# Side-chain swaps in an antibody Fv directed at a PilZ domain-containing protein

The target is a PilZ domain-containing protein from Oceanospirillaceae: MVSNPVNQREHPRFQPRQTISCQDLDGRISGRVMNLSESGFMLMSNAPSDVNESLIFRLELPLTPPHQITITSETIWCQKSSYSDEYGIGIQITQIDDLAYAALRRFLGDTNQATAA

The starting binder is an antibody Fv: VH: DVQLQESGPSLVKPSQTLSLTCSVTGDSITINRWSWIRKFPGNRLEYMGYVDANDDTYYNPSLKSRISITRDTSKNQYYLDLNSVTTEDTATYYCANNFGEYWGQGTLVTVSA VL: DIVLTQSPATLSVTPGNSVSLSCRASQSIEEVLHWYQQKSHESPRLLIKFADDRLSGIPSRFSGSGSGTDFTLSINSVETEDFGMYFCQQSYDDPYTFGGGTKLEIK

A model of the two together, with the target as the first chain:
Amino acid sequence: MVSNPVNQREHPRFQPRQTISCQDLDGRISGRVMNLSESGFMLMSNAPSDVNESLIFRLELPLTPPHQITITSETIWCQKSSYSDEYGIGIQITQIDDLAYAALRRFLGDTNQATAA
Amino acid sequence: DVQLQESGPSLVKPSQTLSLTCSVTGDSITINRWSWIRKFPGNRLEYMGYVDANDDTYYNPSLKSRISITRDTSKNQYYLDLNSVTTEDTATYYCANNFGEYWGQGTLVTVSA
Amino acid sequence: DIVLTQSPATLSVTPGNSVSLSCRASQSIEEVLHWYQQKSHESPRLLIKFADDRLSGIPSRFSGSGSGTDFTLSINSVETEDFGMYFCQQSYDDPYTFGGGTKLEIK
Repeated sequence: MVSNPVNQREHPRFQPRQTISCQDLDGRISGRVMNLSESGFMLMSNAPSDVNESLIFRLELPLTPPHQITITSETIWCQKSSYSDEYGIGIQITQIDDLAYAALRRFLGDTNQATAA
Repeated sequence: DVQLQESGPSLVKPSQTLSLTCSVTGDSITINRWSWIRKFPGNRLEYMGYVDANDDTYYNPSLKSRISITRDTSKNQYYLDLNSVTTEDTATYYCANNFGEYWGQGTLVTVSA
Repeated sequence: DIVLTQSPATLSVTPGNSVSLSCRASQSIEEVLHWYQQKSHESPRLLIKFADDRLSGIPSRFSGSGSGTDFTLSINSVETEDFGMYFCQQSYDDPYTFGGGTKLEIK
């Protein structure tokens, strides 16, 4: 499993109960969110990302109503899966506007949508 | 821990440009957003603007023709330029990170002939 | 512009008693409201972001509540170090605005 050590994270990570799709603005990287926090996420992706690459992702949060947020990110690690043609990518959020952050907080606080990882 | 420190002149003449520097230690200004906020006499606070991780800016519309916020990531500093100041720009100027978890100590700038 | 009206303007309290500070927005700002404390001769500090999210290191006697237009900062068992100014601020819509503040002072 490819993830940051829990003791080094600023915020707790949560596993979504429903698939959250994500893609960068250019559509090169798309995948699903494996875990998510206020400061970062891990995704399983069809394509790699270089460490330190800056990307802008769109995430579709399964709120009521559904809420798409846009975040600016930096790739912290990328590792090809031993078991598939996918890549595990660890991402730090480097910028998020306040309305998107509020939506993220609502999602992470909803125990019907996410469980502590 | 994170520290912010404002520096610049304490006295500026009307019509000149007010230029301030915020020096940041303990965190990188390449992440999140970095703000300028001022407090007028009488305890009124005004959010002036920020520069973010994309080098994008937000400026309060009341200032948008006069304000510029820039950064130098190699020095871990960001800057305020406020053009064409008047005595109504006399205030204590603060730099602050992200949501305002950390603020500088503030610097009083007086605009006077 | 979204106007934030804080009341009361001044709140006198004996240490050990509990208080509530009000912030009312001129239109809905959802939960996008933040509370700051500024003690005499100090810079402001963030206490609570997004209405109810108390920052790490802020004493648990501080709590926030509300959404839409009506917001409250509560301080249980006020301590002498809590006296000072309290400001609310919204970042829901441009321009971001602050309330006029509530001064918390010793009775």

Residues are numbered sequentially along each chain. All structures and binding effects here are computed, and none has been checked by experiment.

The site has two parts. The heavy chain meets target strand residues Thr72, Thr94 and Gln95. Just past a short loop, a target helix presents Asp98, Leu99, Tyr101, Ala102, Arg105 and Arg106, mainly to the light chain. Each variant is compared with the reference, the best design so far, which is initially the starting Fv.

## Heavy Phe99Tyr + light Phe50Asp

This variant is predicted to bind far less tightly than the reference and is dropped. In the reference, heavy Phe99 rests against target Tyr101, and light Phe50 covers target Asp98, Tyr101, Ala102 and Arg105. The variant has no reliable placement on the target. Trading a broad ring for a carboxylate near target Asp98 is a plausible cause, but the two swaps cannot be separated.

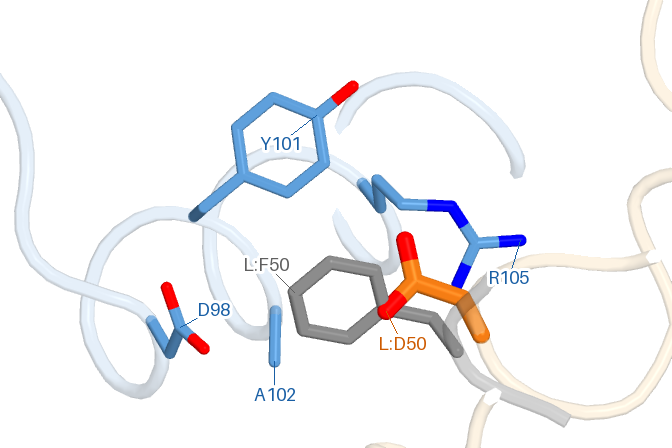
Light Phe50Asp, overlaid on the reference pose by target Asp98, Tyr101, Ala102 and Arg105, with the old side chain gray, the new one orange and target residues blue. In every panel, a dashed line is a polar contact in that particular model; the description keeps to bonds found in a majority of the models.

## Heavy Ile31Trp + Asp52Gly

With these swaps, engagement of the target will likely be severely impaired. Heavy Ile31 in CDR-H1 touches target Thr94, and heavy Asp52 in CDR-H2 touches target Gln95. One swap adds a bulky ring and the other removes a side chain, and together they leave the binding mode uncertain. Either could be responsible, and the reference stays.

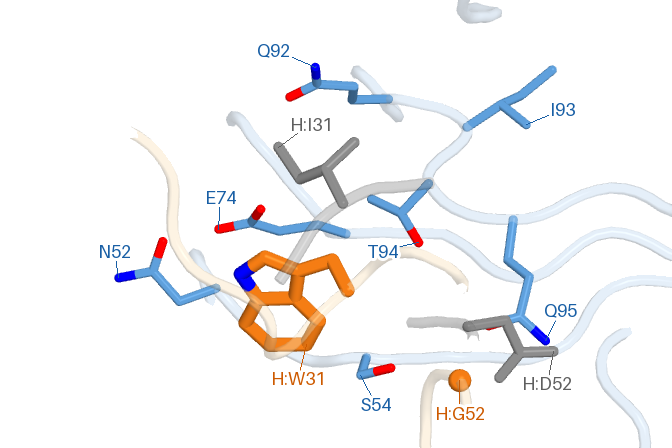
Heavy Ile31Trp + Asp52Gly near target Gln92, Ile93, Thr94 and Gln95.

## Heavy Ile31Gln + Asp52Lys

This pair is expected to bind about as well as the reference and is not kept. Heavy Gln31 and Lys52 still lie against target Thr94 and Gln95, respectively. Light Lys49 gains a hydrogen bond to target Tyr101, while heavy Asn54 loses one to target Thr72. Tolerance of a charge reversal suggests that the acid at heavy 52 is dispensable.

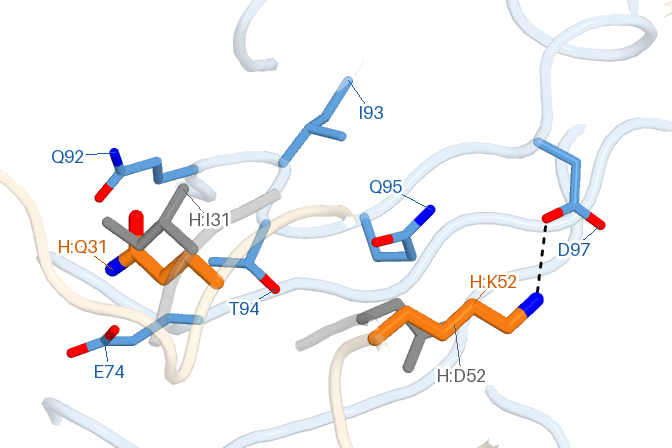
Heavy Ile31Gln + Asp52Lys near target Thr94, Gln95 and Asp97.

## Heavy Arg33Lys

The predicted result is no net change in binding, so the reference stands. Heavy Lys33 in CDR-H1 makes the same salt bridge to target Asp98 as the arginine, suggesting that either positive group serves. Elsewhere, light Lys49 exchanges packing against target Tyr101 for a hydrogen bond to it.

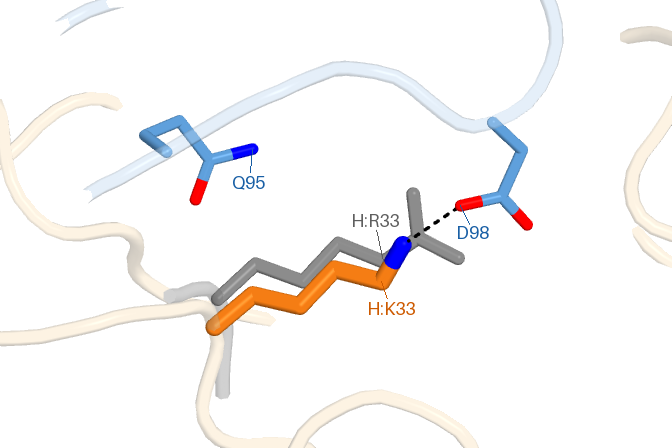
Heavy Arg33Lys beside target Gln95 and Asp98.

## Light Ser91Val

The computed effect is strongly unfavorable for binding, and the swap is discarded. Light Ser91 in CDR-L3 sits against target Asp98 and hydrogen bonds to it. With valine, no dependable complex emerges. A branched, nonpolar side chain probably crowds the carboxylate while depriving it of a partner.

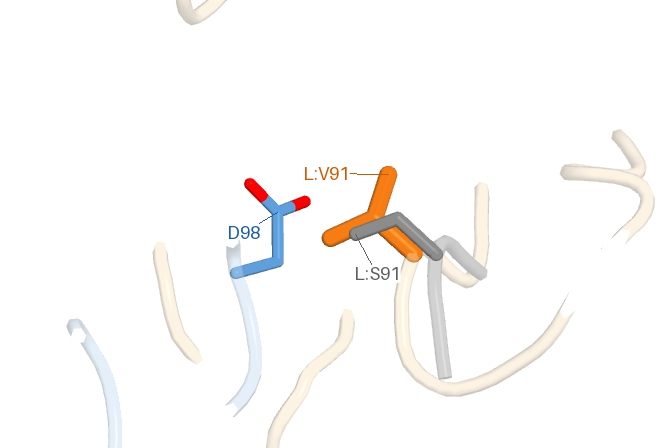
Light Ser91Val, overlaid on the reference pose by target Asp98.

## Heavy Arg33Pro

According to the model, this swap sharply decreases binding, and arginine stays. The salt bridge from heavy Arg33 to target Asp98 is impossible for proline, and the variant finds no convincing pose. Lysine was tolerated, so the lost charge may matter, although proline could also distort the backbone.

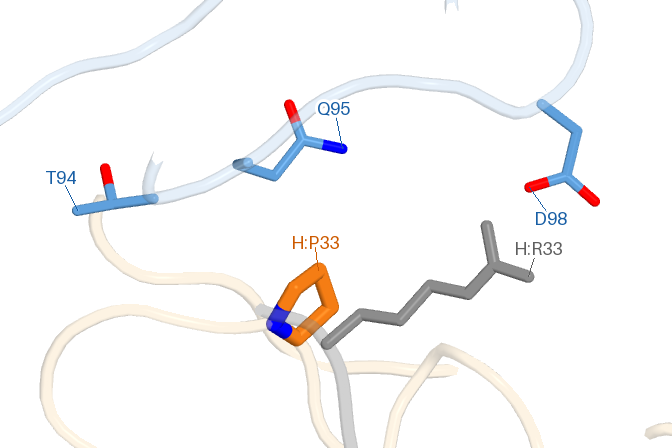
Heavy Arg33Pro, overlaid on the reference pose by target Thr94, Gln95 and Asp98.

## Heavy Asp52Gly

This variant is predicted to bind more tightly and becomes the reference. Heavy Asp52 pressed on target Gln95, whereas glycine hardly reaches it. Now heavy Arg33 packs against that glutamine, and heavy Ala53 forms a backbone hydrogen bond with it. Heavy Asn54 switches its hydrogen bond from target Thr72 to Ser54. Light Glu30 loses its salt bridge to target Arg106, but light Asp53 escapes the like charge of target Glu38.

Removing the side chain apparently lets the loop settle closer. The result also points to the tryptophan as the liability in heavy Ile31Trp + Asp52Gly.

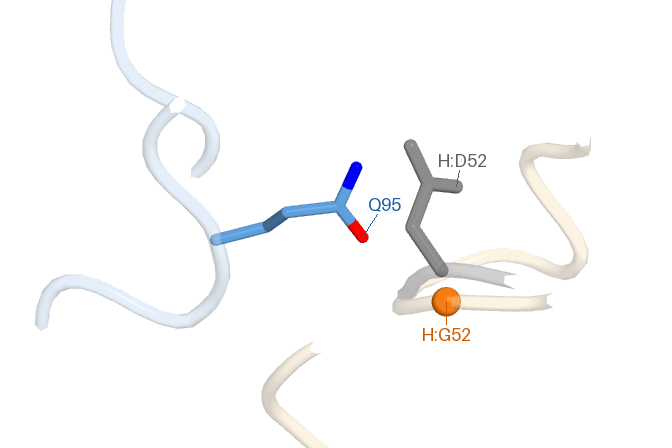
Heavy Asp52Gly beside target Gln95.

## Heavy Gly52Thr

With threonine here, engagement will likely be impaired, so glycine is retained. Heavy Thr52 restores direct packing on target Gln95, but that residue loses its contact with heavy Arg33 and its hydrogen bonds with heavy Ala53 and Asp56. Even a modest side chain seems to obstruct more useful neighbors.

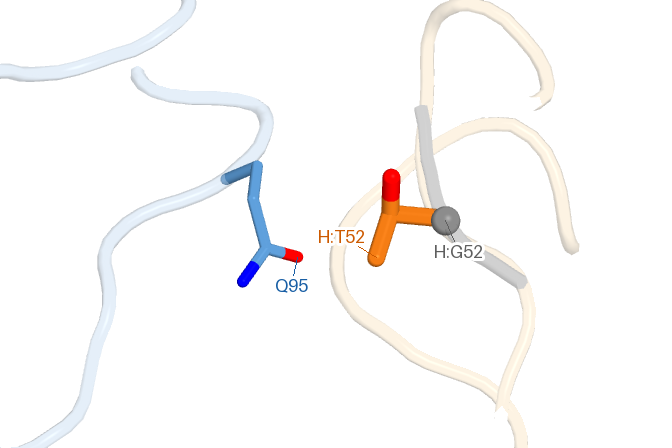
Heavy Gly52Thr beside target Gln95.

## Heavy Arg33Lys + Asn98Gln

This pair is expected to bind better, and both swaps are carried forward. Heavy Asn98 in CDR-H3 has no lasting contact, whereas glutamine, one methylene longer, hydrogen bonds to target Asp98 and the backbone of target Ile96. Heavy Lys33 keeps the packing on target Gln95 but moves the salt bridge from target Asp98 to Asp97. Light Glu31 and Val32 gain packing on target Arg106 and Leu99, respectively.

Each of the two target aspartates now has its own heavy-chain partner. Heavy Arg33Lys alone was neutral in an earlier background, which hints at a role for glutamine without isolating it.

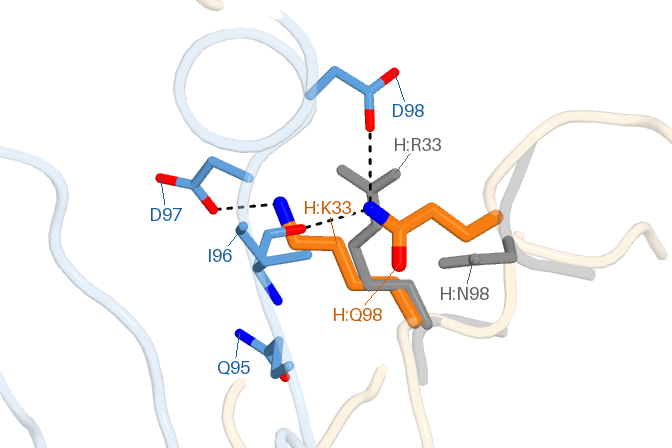
Heavy Arg33Lys + Asn98Gln with target Gln95, Ile96, Asp97 and Asp98.

## Light Val32Leu

No net effect on binding is predicted, and valine stays. Both side chains at this CDR-L1 position lie against target Asp98 and Leu99. With leucine, light Glu31 loses packing on target Arg106 and light Phe50 on target Asp98. The extra carbon seems to fit without adding anything useful.

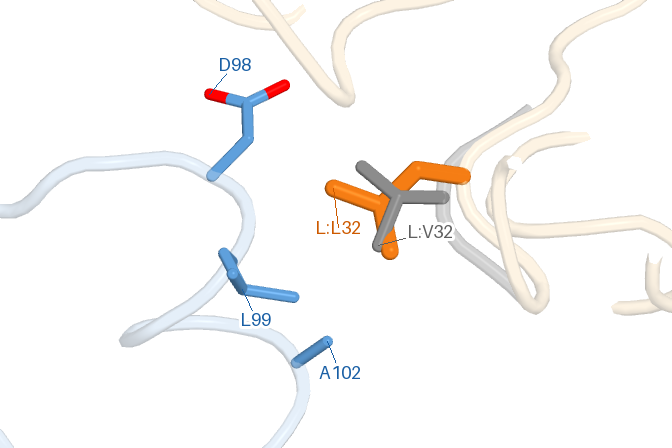
Light Val32Leu near target Asp98, Leu99 and Ala102.

## Heavy Asn32Arg + light Pro95His

The computed effect is favorable for binding, making this variant the reference. Heavy 32 keeps its backbone-to-backbone hydrogen bond with target Thr94, and light 95 makes no persistent contact as either proline or histidine. Light Glu31 loses packing on target Arg106, and light Asp94 comes near the like charge of target Asp97. These contacts do not explain the gain, and neither swap can be credited alone.

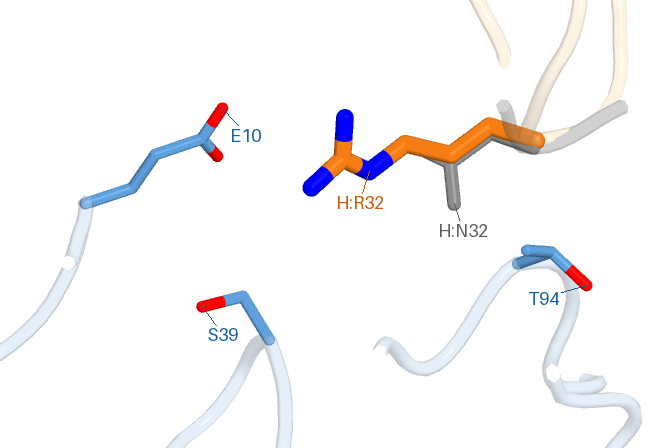
Heavy Asn32Arg with target Glu10, Ser39 and Thr94.

## Heavy Gln98Asn + Phe99Lys

According to the model, this pair greatly decreases binding, and it is dropped. Heavy Asn98 loses glutamine's hydrogen bonds to target Ile96 and Asp98. Heavy Lys99 forms a salt bridge with target Asp98 in place of the ring's packing on target Asp98 and Tyr101.

The Fv shifts. Light Glu30 gains a salt bridge to target Arg106 and light His34 a hydrogen bond to target Asp98, but heavy Arg32 and Ala53 let go of target Thr94, and heavy Lys33 of target Asp97. New charge pairs apparently cannot repay these losses.

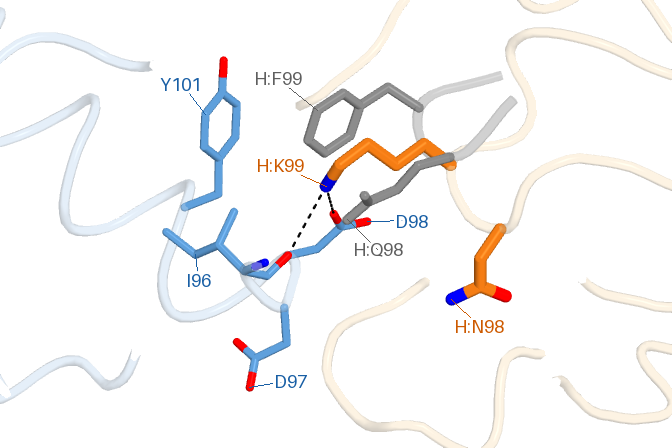
Heavy Gln98Asn + Phe99Lys with target Ile96, Asp97, Asp98 and Tyr101.

## Heavy Gly52Lys + light Asp94Arg

This variant is predicted to bind far less tightly and is set aside. Light Arg94 removes the like-charge pairing with target Asp97 but finds no stable partner. Heavy Lys52 packs on target Gln95, which loses its hydrogen bonds with heavy Ala53 and Asp56. Heavy Asn54 also releases target Ser54, although heavy Arg32 gains a bond to the backbone of target Glu38.

The resemblance to heavy Gly52Thr suggests crowding, though the light-chain swap may contribute. Lysine was tolerated earlier, but it then replaced aspartate, with no glycine advantage to lose.

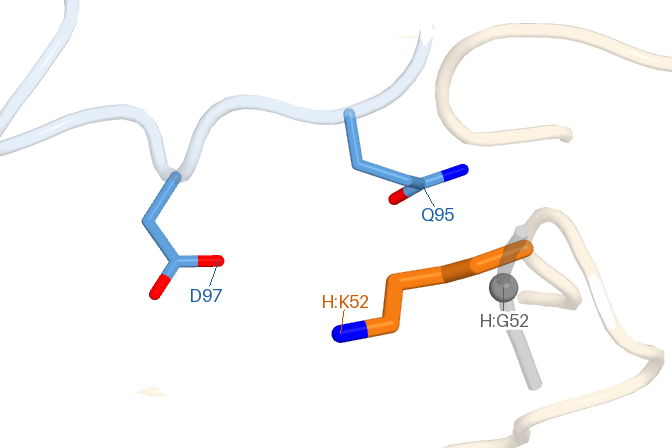
Heavy Gly52Lys near target Gln95 and Asp97.

## Light Ser91Asn

With this swap, engagement will likely be severely impaired, so serine stays. Asparagine could in principle replace the hydrogen bond from light Ser91 to target Asp98, yet no reliable pose is found. Taken with valine, this suggests that the position requires small size and that polarity alone is insufficient.

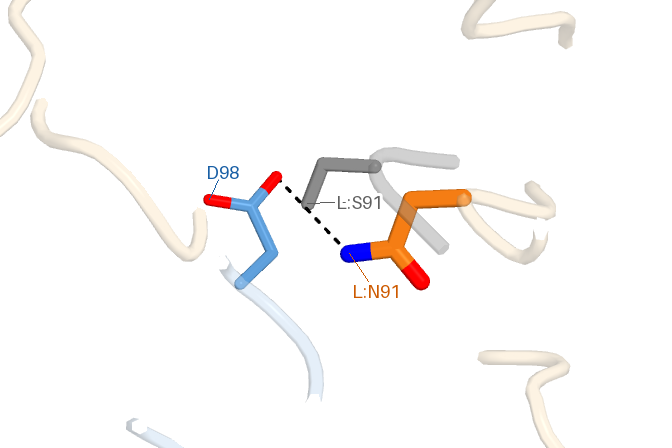
Light Ser91Asn beside target Asp98.

## Light Asp94Thr

This variant is expected to bind about the same and is not adopted. Threonine removes the negative charge near target Asp97 but makes no regular contact, and light Phe50 loses its packing on target Asp98. The apparent repulsion probably costs little.

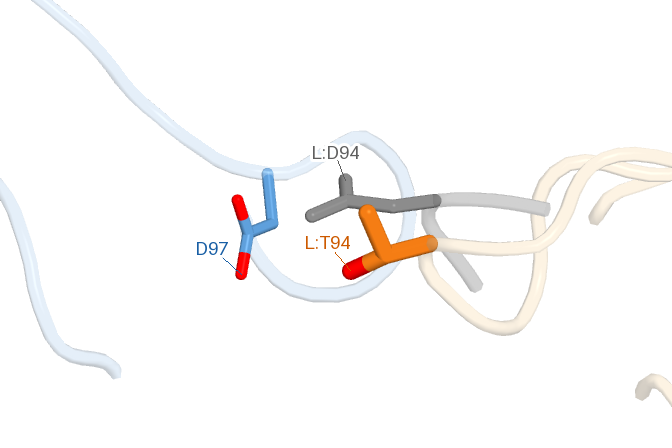
Light Asp94Thr near target Asp97.

## Light Glu30Gln

Binding is predicted to be essentially unchanged, and the reference stands. Light Glu30 in CDR-L1 only grazes target Leu99 and Arg106, and glutamine grazes just the leucine. With no salt bridge here in the reference, the charge seems expendable.

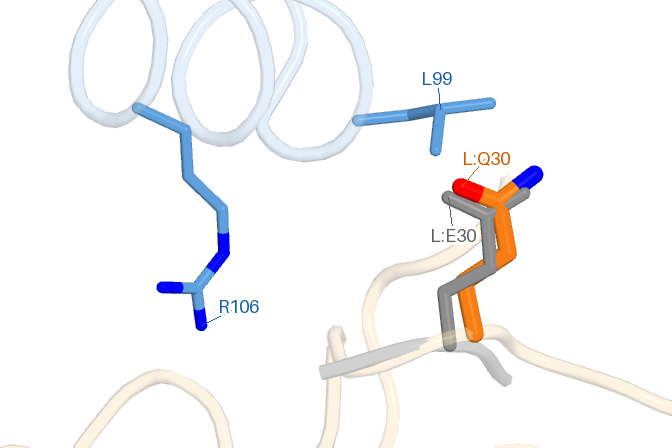
Light Glu30Gln near target Leu99 and Arg106.

## Heavy Gln98Val + light Ser91Asp

The computed effect is strongly unfavorable for binding, and the pair is discarded. Heavy Gln98 and light Ser91 both hydrogen bond to target Asp98, and the glutamine also reaches the backbone of target Ile96. Valine cannot make these bonds, and aspartate would put one acid against another. The variant has no dependable pose, and either swap could be the cause.

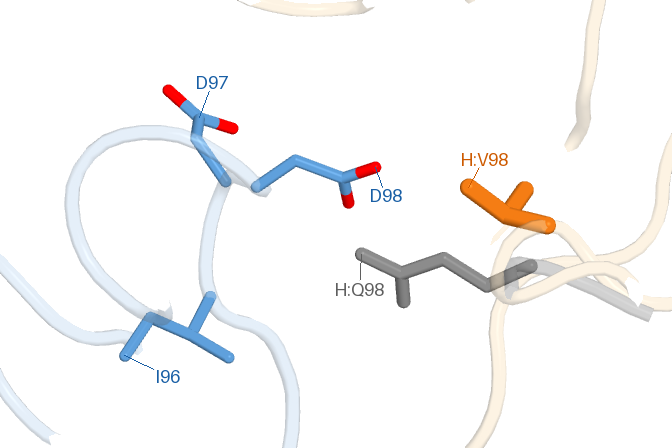
Heavy Gln98Val, overlaid on the reference pose by target Ile96, Asp97 and Asp98.

## What this target favors

The best design carries heavy Asn32Arg + Arg33Lys + Asp52Gly + Asn98Gln and light Pro95His. It is predicted to bind far better than the starting Fv, with a confidently modeled interface.

Its sequence is: VH: DVQLQESGPSLVKPSQTLSLTCSVTGDSITIRKWSWIRKFPGNRLEYMGYVGANDDTYYNPSLKSRISITRDTSKNQYYLDLNSVTTEDTATYYCANQFGEYWGQGTLVTVSA VL: DIVLTQSPATLSVTPGNSVSLSCRASQSIEEVLHWYQQKSHESPRLLIKFADDRLSGIPSRFSGSGSGTDFTLSINSVETEDFGMYFCQQSYDDHYTFGGGTKLEIK

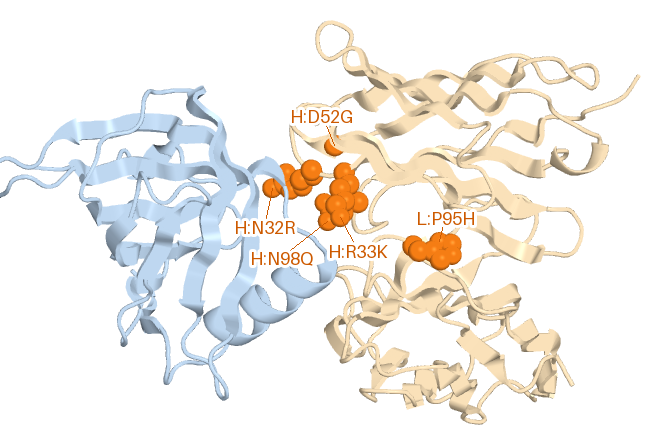
The final complex, with the target pale blue, the binder pale orange and side chains that differ from the start as orange spheres.

The predictions favor a close polar fit around target Ile96, Asp97 and Asp98. This comes from a small hydroxyl at light 91, a long amide at heavy 98 and a positive side chain at heavy 33. Along the strand, they favor glycine at heavy 52, which appears to leave room for heavy Ala53 and Asp56 to bond with target Gln95, while the backbone of heavy 32 holds target Thr94.

On the helix, the favored design keeps aromatic rings at heavy 99 and light 50 against target Tyr101, though neither was swapped alone. Light Val32 and Tyr92 cover target Leu99, and light Asp53 and Glu31 pair with target Arg105 and Arg106, respectively. Neutralizing light 30 or 94 makes little predicted difference.

The models argue against enlarging light 91, restoring a side chain at heavy 52, or placing proline at heavy 33 or tryptophan at heavy 31. Variants that give up either aromatic ring or heavy Gln98 also fare poorly in prediction, even when new salt bridges form.